Nanobody variants against ubiquitin-related modifier 1

The surface covered on the target, ubiquitin-related modifier 1, consisted mostly of β-strands and adjoining loops, with a small contribution from a helix. It mixed aliphatic side chains with small polar, acidic and basic ones. All structures and changes in binding described here came from computational prediction, and none was measured at the bench.

Target sequence: MSSKAKLEEIPITVDFSGGLEMLFDNQRRHSISLPAKDTEGKPVTIAFLIDYICKKLMKDPRTDLFVLDNHIRPGILVLINDADWELEGEEAYEIQPNDNILFVSTLHGG

Starting nanobody sequence: QVQLVESGGGLVQVGGSLRLSCVVSGSVSYLLIIGWYRQAPGKRREMVADIDLDGEIDYAGSVKGRFTISRDNAKKTSYLQMNNVKPEDTGVYYCRLIYRGLYWGQGTQVTVSS

Co-folded model of the target and the binder:
Amino acid sequence: MSSKAKLEEIPITVDFSGGLEMLFDNQRRHSISLPAKDTEGKPVTIAFLIDYICKKLMKDPRTDLFVLDNHIRPGILVLINDADWELEGEEAYEIQPNDNILFVSTLHGG
Amino acid sequence: QVQLVESGGGLVQVGGSLRLSCVVSGSVSYLLIIGWYRQAPGKRREMVADIDLDGEIDYAGSVKGRFTISRDNAKKTSYLQMNNVKPEDTGVYYCRLIYRGLYWGQGTQVTVSS
Repeated sequence: MSSKAKLEEIPITVDFSGGLEMLFDNQRRHSISLPAKDTEGKPVTIAFLIDYICKKLMKDPRTDLFVLDNHIRPGILVLINDADWELEGEEAYEIQPNDNILFVSTLHGG
Repeated sequence: QVQLVESGGGLVQVGGSLRLSCVVSGSVSYLLIIGWYRQAPGKRREMVADIDLDGEIDYAGSVKGRFTISRDNAKKTSYLQMNNVKPEDTGVYYCRLIYRGLYWGQGTQVTVSS
């Protein structure tokens, strides 16, 4: 086989909590498949996923409750397989098959 | 300052039951997501159960149907009812709170013996 017949895809689970689920029609858990590579042939990362979420998954037009200045809004924790993403490389973390990514807003109104 | 104190660990026979408690104190207005993790010797700490503010619960597949997580918001406490325990349930059980960050308790030992 001189070349691949189709692109590799990576299955992951993305969860939203702490009120963020309201941006996704109150659906907490999402099973999605990402391409393994971006358009430049580089492995997809959390940065790619955040953009994907805003463009493909979000049902509410208020994207500023999730992303501010092209970054996750302050007050939202990102957990990669139950670990704080700061320990995993934040936006640069290379997504792996069957990863569990949790976005949870810690700013909770009464 | 936020403190998590687990209690209720100990020795339990295979097939038996044990109830763990985690009391949260300090500058905490609510328990956004509270849960239980465990670590067996030589293994990574792994999720057992989580419960969020709306009462949505997630369990590890290995404990589903045997363990029950609950919370008492007035007492800022989470409970883990462990039923029909197995040898593989042995380990240190840690309470984890998501509030404005991640907070961990010191852990309580659970040992399942035949």

Residues were numbered sequentially along each chain, without an antibody numbering scheme. On the target, the site comprised S17, R29, L77, L79, L102, V104 and S105 in strands, G18, R28, D82, D84, T106 and H108 in loops, and the helical E21. All replacements were made in the nanobody, and each variant was built on and compared with the running best. Initially this was the starting design, which the model could not place on the target with confidence.

Variant 1. Y99W/G101Y was inferior to the starting design by the score. Both replacements added aromatic bulk to CDR3, but the nanobody's position remained uncertain, so no contacts could explain the decline. Neither was kept.

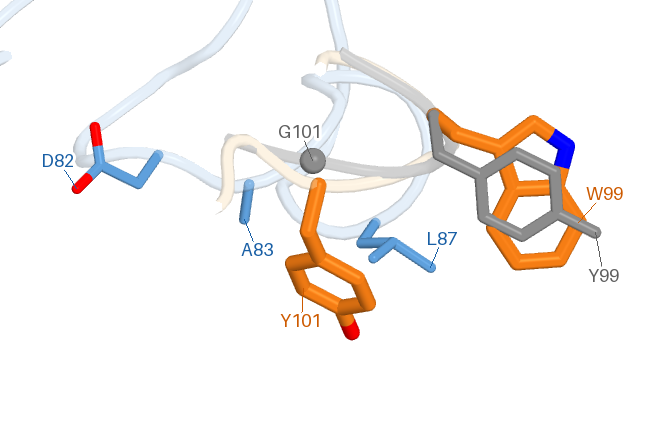
Y99W and G101Y near target D82, A83 and L87, with the old binder laid onto the new pose and old side chains in gray, new ones in orange and target residues in blue. Dashes in these pictures mark polar contacts in a single prediction; a bond that most other predictions lack is treated as absent in the text.

Variant 2. With E56Y/R100E, predicted affinity rose sharply. A defined pose emerged, in which Y56 of CDR2 lay against target R28, while E100 of CDR3 only grazed target L77 and T106. An aromatic ring offers a broad surface to an arginine, making Y56 a plausible contributor, although this pair did not separate the two effects. Both replacements entered the running best.

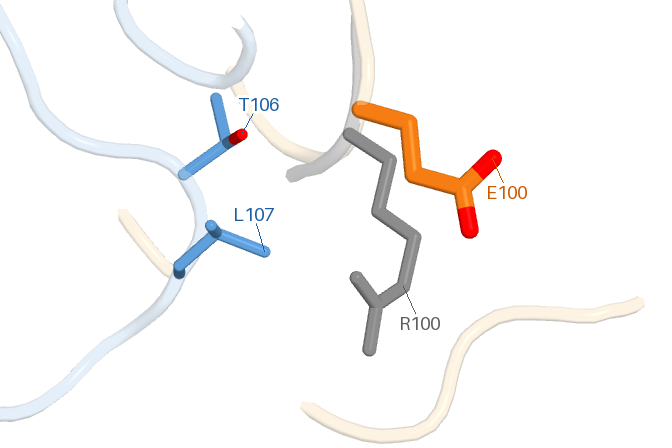
R100E with target T106 and L107.

Variant 3. D52T/G101R was expected to enhance affinity. In CDR2, D52 had formed a salt bridge with target R28, whereas T52 made only slight contact with target S17 and R28. CDR3 position 101 brushed target L77 as either glycine or arginine, and nanobody L32 lost its packing on target V104. These contacts did not account for the gain. The pair was carried forward.

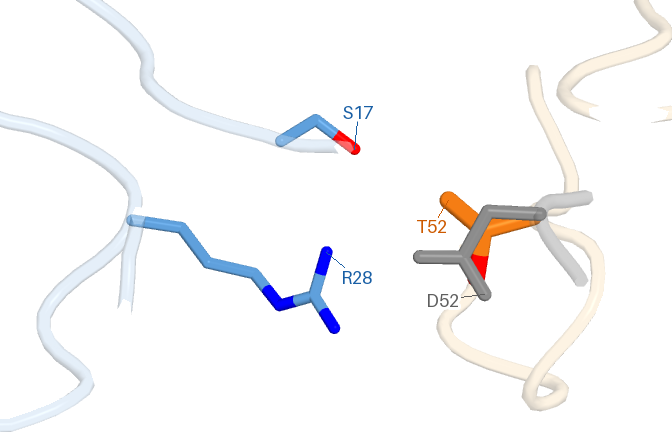
D52T with target S17 and R28.

Variant 4. The modelled interface deteriorated greatly with L32E/D54N. In CDR1, L32 had rested on target T106, and E32 instead hydrogen-bonded to the backbone of target G18. In CDR2, N54 relieved the like-charge approach of D54 to target E21 and hydrogen-bonded to it, but gave up a salt bridge with target R28. The new hydrogen bonds apparently failed to compensate for the lost packing, the lost ion pair or both. The variant was dropped.

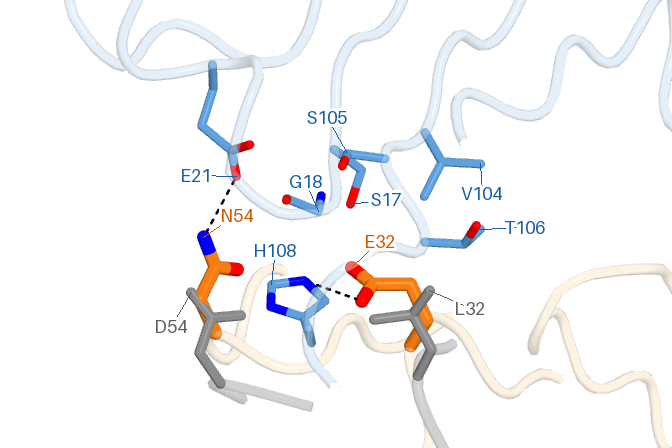
L32E and D54N with target residues including G18, E21, V104 and T106.

Variant 5. I98Y caused a large fall in predicted affinity and was discarded. I98 of CDR3 had packed against target V104, and with tyrosine there the model no longer found a reliable pose. A branched aliphatic side chain suits a valine neighbour, and the longer, polar-tipped ring probably fitted this spot poorly.

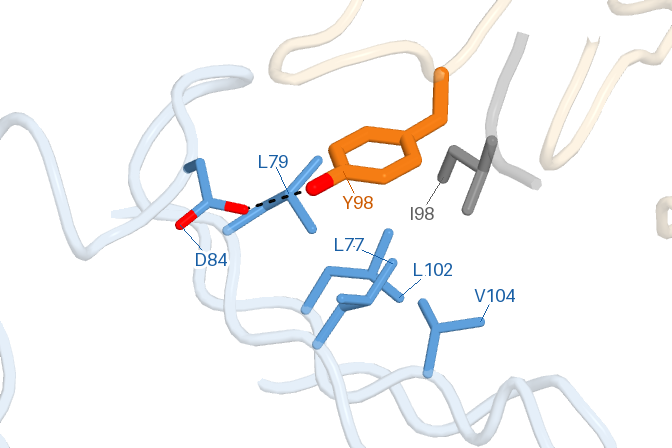
I98Y with target L77, L79, L102 and V104.

Variant 6. Y30F/T52D left predicted affinity essentially unchanged. In CDR1, F30 packed on target H108, where Y30 had only skimmed target T106 and H108, and D52 restored the salt bridge to target R28. The added contacts brought no net benefit, although opposing effects of the two replacements could not be excluded. The running best retained Y30 and T52.

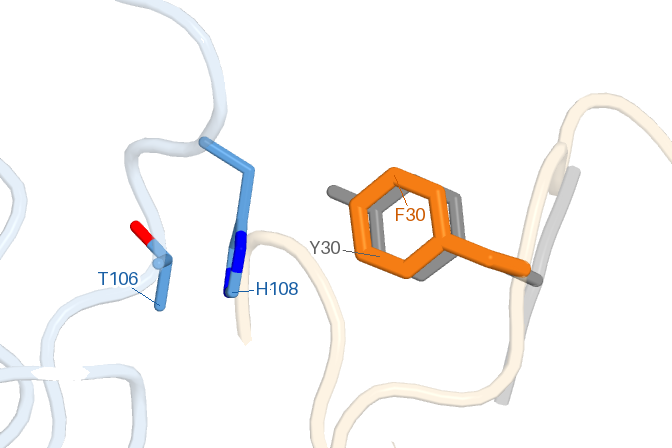
Y30F with target T106 and H108.

Variant 7. Y56D/R101G was far inferior by the score. The short D56 scarcely reached target R28, against which tyrosine had packed. Nanobody D50 gained a salt bridge to that arginine while D54 lost its own, and position 101 still just brushed target L77. Loss of the ring was a plausible cause, but the return to glycine could also have contributed. Neither replacement was retained.

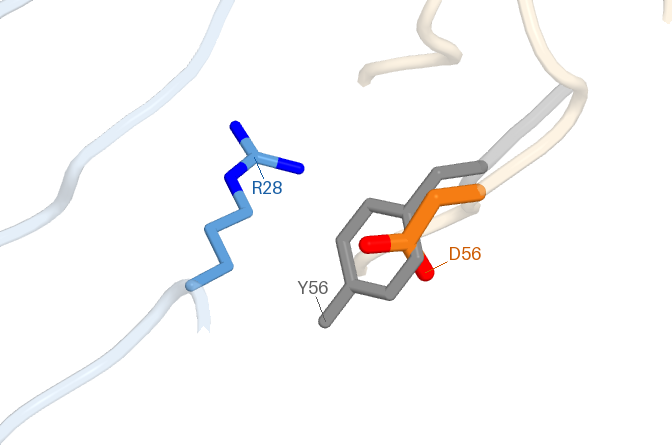
Y56D with target R28.

Variant 8. Y56I/R101G was expected to reduce affinity substantially. I56 maintained packing on target R28, G101 remained in marginal contact with target L77, and nanobody Y30 gained a hydrogen bond to the backbone of target H108. The contacts offered little explanation. Isoleucine may have been a poor substitute for a flat ring, or R101 may have mattered more than its slight contact suggested. The running best stood.

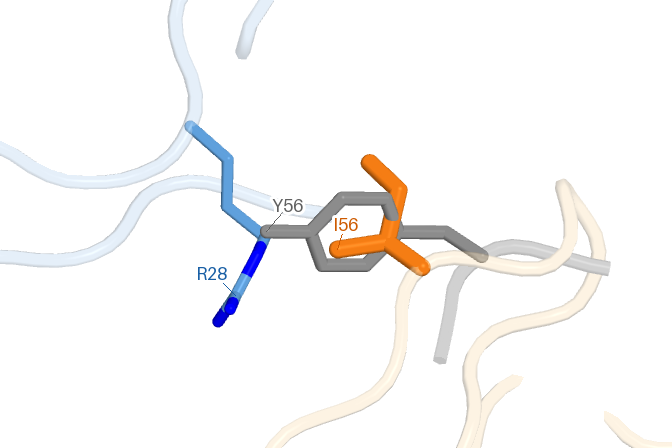
Y56I with target R28.

Variant 9. Predicted affinity fell with Y56R/R101K, which was not kept. R56 still lay against target R28 but brought two positive charges together, a likely penalty. K101 preserved both the charge of arginine and its glancing contact with target L77, and its share of the decline was unresolved.

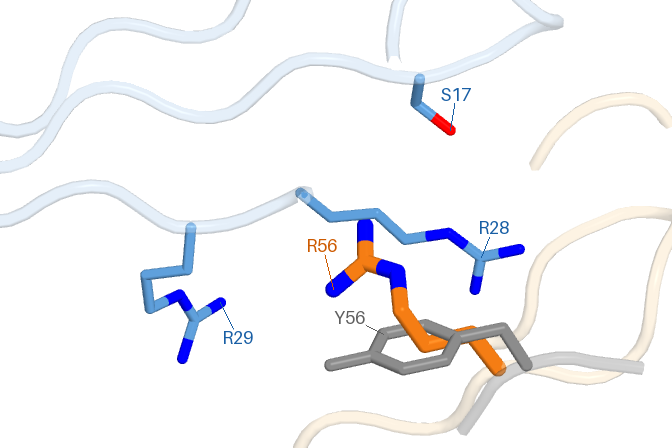
Y56R with target S17, R28 and R29.

Variant 10. With I33Y, the modelled interface deteriorated severely. I33 of CDR1 had been in light contact with target S17 and V104, and the tyrosine variant could not be placed with confidence. The space beside these strand residues was perhaps too small for so long a side chain. I33 stayed in the running best.

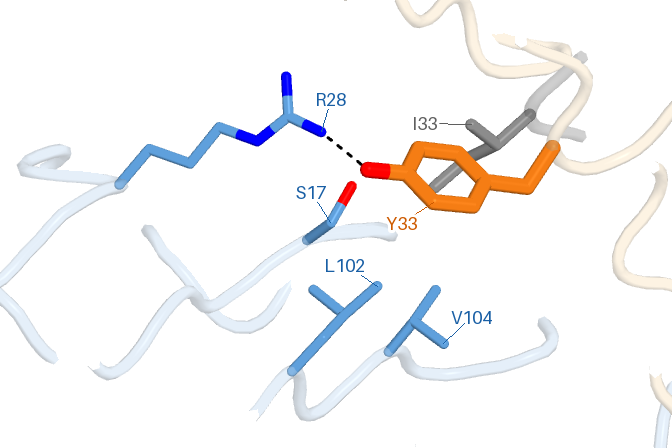
I33Y with target S17, R28, L102 and V104.

Variant 11. Y56E, a return to the starting residue, was inferior by the score. E56 packed on target R28 and also formed a salt bridge with it, yet did not match tyrosine. This single replacement isolated the value of Y56 and suggested that its broad ring served better here than another negative charge beside an arginine already paired with nanobody D54. Tyrosine was retained.

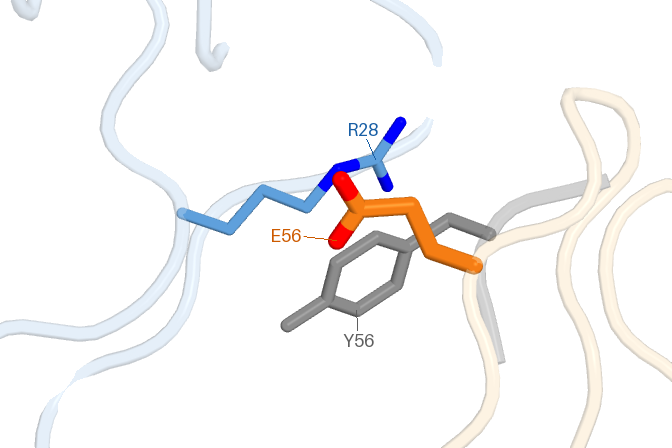
Y56E with target R28.

Variant 12. I33H was expected to enhance affinity greatly. Where isoleucine had only grazed target S17 and V104, H33 packed against S17 and hydrogen-bonded to it. Neighbouring nanobody L32 also regained its packing on target V104. Histidine is shorter than tyrosine and has ring nitrogens that can pair with a serine hydroxyl, which probably explained the different fates of the two rings. This variant became the running best.

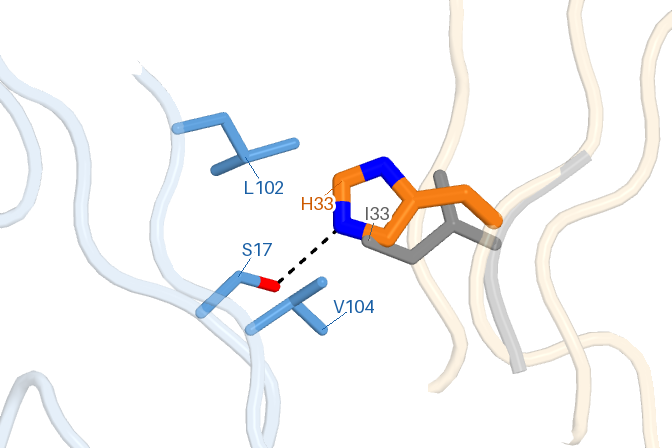
I33H with target S17, L102 and V104.

Variant 13. Predicted affinity dropped steeply with Y56H/L102F. H56 continued to pack on target R28, though with a smaller ring. In CDR3, nanobody L102 had rested on target L79, whereas F102 lay against target D84, exchanging a hydrophobic partner for a charged one. Either change could have been costly, and both were discarded.

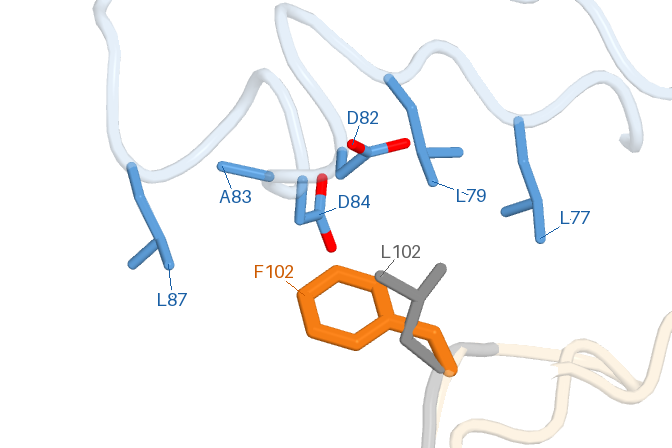
L102F with target residues including L77, L79, D82 and D84.

Variant 14. D58S was much inferior by the score and was dropped. D58 of CDR2 had formed a salt bridge with target R29, and the serine variant had no dependable pose. Serine lacks both the charge and the reach of aspartate, so the result pointed to this ion pair as an important anchor.

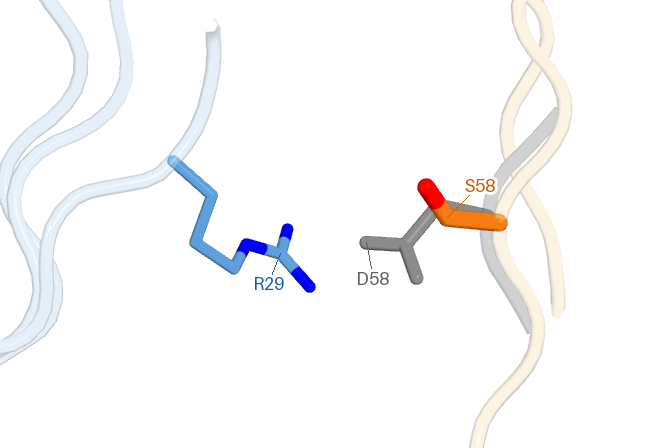
D58S with target R29, the variant laid onto the earlier design's pose.

Variant 15. For Y30S/D54Y, the modelled interface deteriorated markedly. In the running best, Y30 packed on target H108 and D54 paired with target R28, despite lying near target E21. The variant removed both the ring at 30 and the charge at 54, and its placement became uncertain. The two effects could not be separated, and neither replacement was kept.

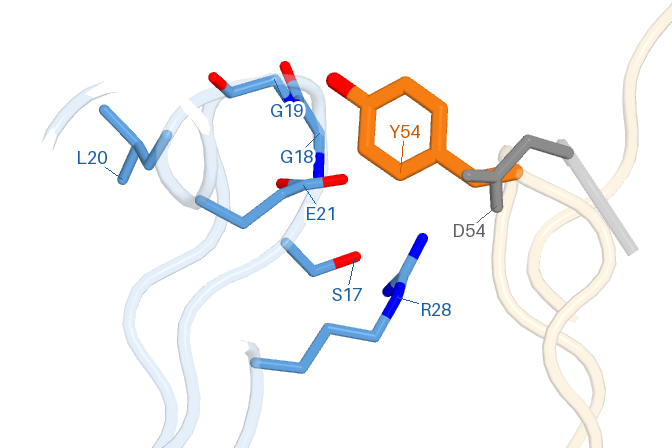
D54Y with target residues including G18, E21 and R28, the variant laid onto the earlier design's pose.

Variant 16. Y99L/L102V was expected to reduce affinity. In CDR3, Y99 had made slight contact with target T106, and L99 made similarly slight contact with target L77 and T106. V102 still packed on target L79. The shorter valine may have covered it less well, but the contacts gave no clear cause. The running best was unchanged.

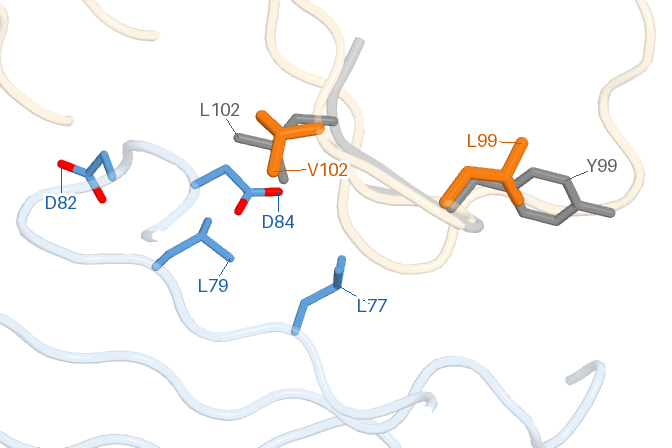
Y99L and L102V with target L77, L79, D82 and D84.

Variant 17. Y30L/L32D produced a large fall in predicted affinity. L30 made no consistent contact in place of the tyrosine's packing on target H108. L32 had packed across target V104, T106 and H108, whereas D32 only grazed H108. Nanobody L102 gained contact with target D84, but this presumably could not offset the loss of so much CDR1 packing. The pair was discarded.

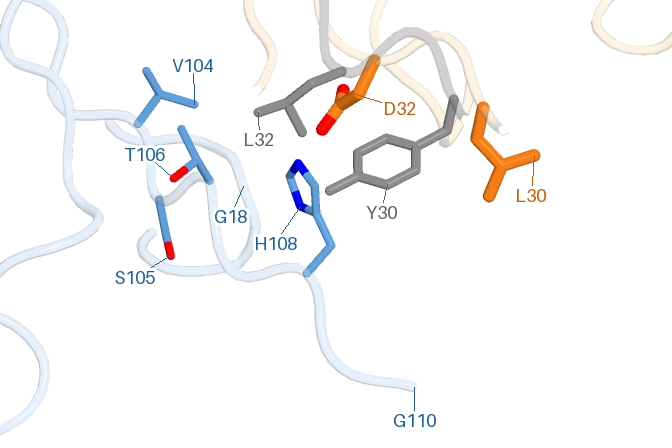
Y30L and L32D with target residues including V104, T106 and H108.

Variant 18. Y30L/R101K was far inferior by the score. L30 again failed to hold contact with target H108, while K101 brushed target L77 as arginine had. Nanobody L32 lost its packing on target V104 and T106, H33 lost its hydrogen bond to target S17, and nanobody L102 gained contact with target D84. The pattern suggested that the ring at 30 helped seat CDR1 as a whole, although lysine could have played a part. Neither replacement was adopted.

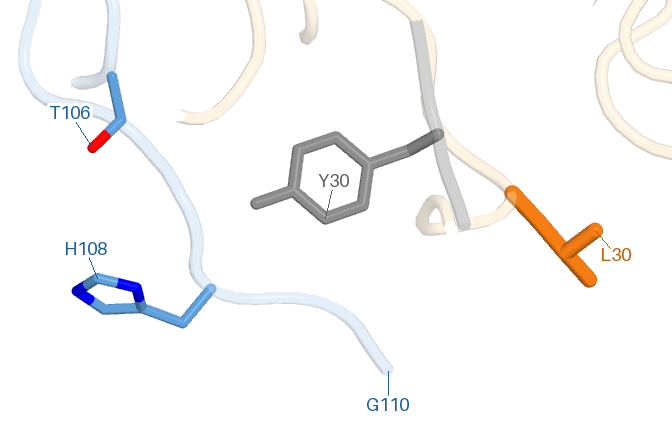
Y30L with target T106, H108 and G110.

Variant 19. With D54I/I98V, predicted affinity fell sharply, and no trustworthy pose remained. Isoleucine could not reproduce the salt bridge from D54 to target R28, and valine shortened the side chain that had packed on target V104. Either loss could have unsettled the complex, and the variant was dropped.

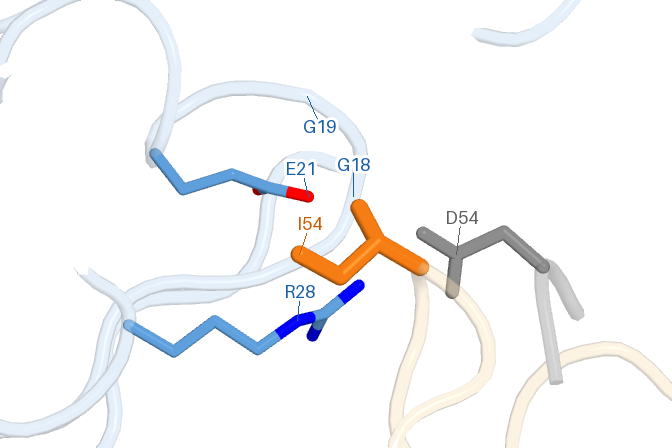
D54I with target G18, G19, E21 and R28, the variant laid onto the earlier design's pose.

The best design overall was variant 12, which carried I33H/D52T/E56Y/R100E/G101R relative to the start. It was far superior to the starting design by the score and had a confidently predicted interface.

Final nanobody sequence: QVQLVESGGGLVQVGGSLRLSCVVSGSVSYLLHIGWYRQAPGKRREMVADITLDGYIDYAGSVKGRFTISRDNAKKTSYLQMNNVKPEDTGVYYCRLIYERLYWGQGTQVTVSS

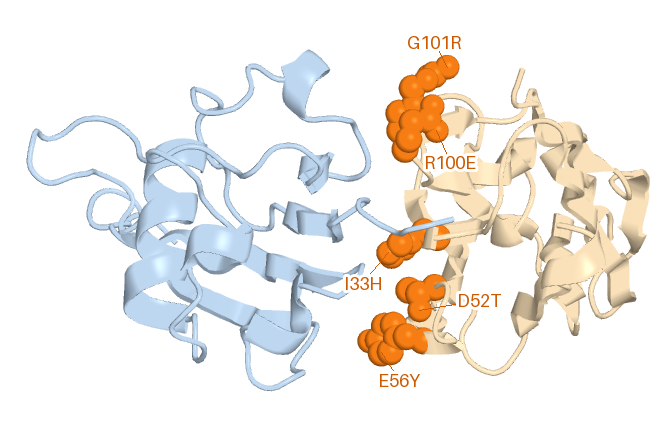
The whole final complex, with the target in pale blue, the nanobody in pale orange and side chains that differ from the start as orange spheres.

For this target, the predictions favored aliphatic packing on the strands, supported by specific polar partners. In CDR1, they favored an aromatic ring at 30 against target H108, leucine at 32 across target V104, T106 and H108, and histidine at 33 to hydrogen-bond with target S17. In CDR2, tyrosine at 56 and aspartate at 54 engaged target R28, and aspartate at 58 paired with target R29. In CDR3, isoleucine at 98 met target V104 and leucine at 102 met target L79. Target D82 made a salt bridge with nanobody R96 and a hydrogen bond with framework Y37, neither of which was varied.

Single replacements supported H33, Y56, D58 and I98, while the preferences at 30, 32, 54 and 102 rested on paired changes. The predictions disfavored tyrosine at 33 or 98 and serine at 58 and, less certainly, acids at 32, non-aromatic residues at 30, uncharged residues at 54 and a positive charge at 56. Extra salt bridges to target R28 brought no evident predicted benefit, and the roles of T52, E100 and R101 remained unexplained by their slight contacts.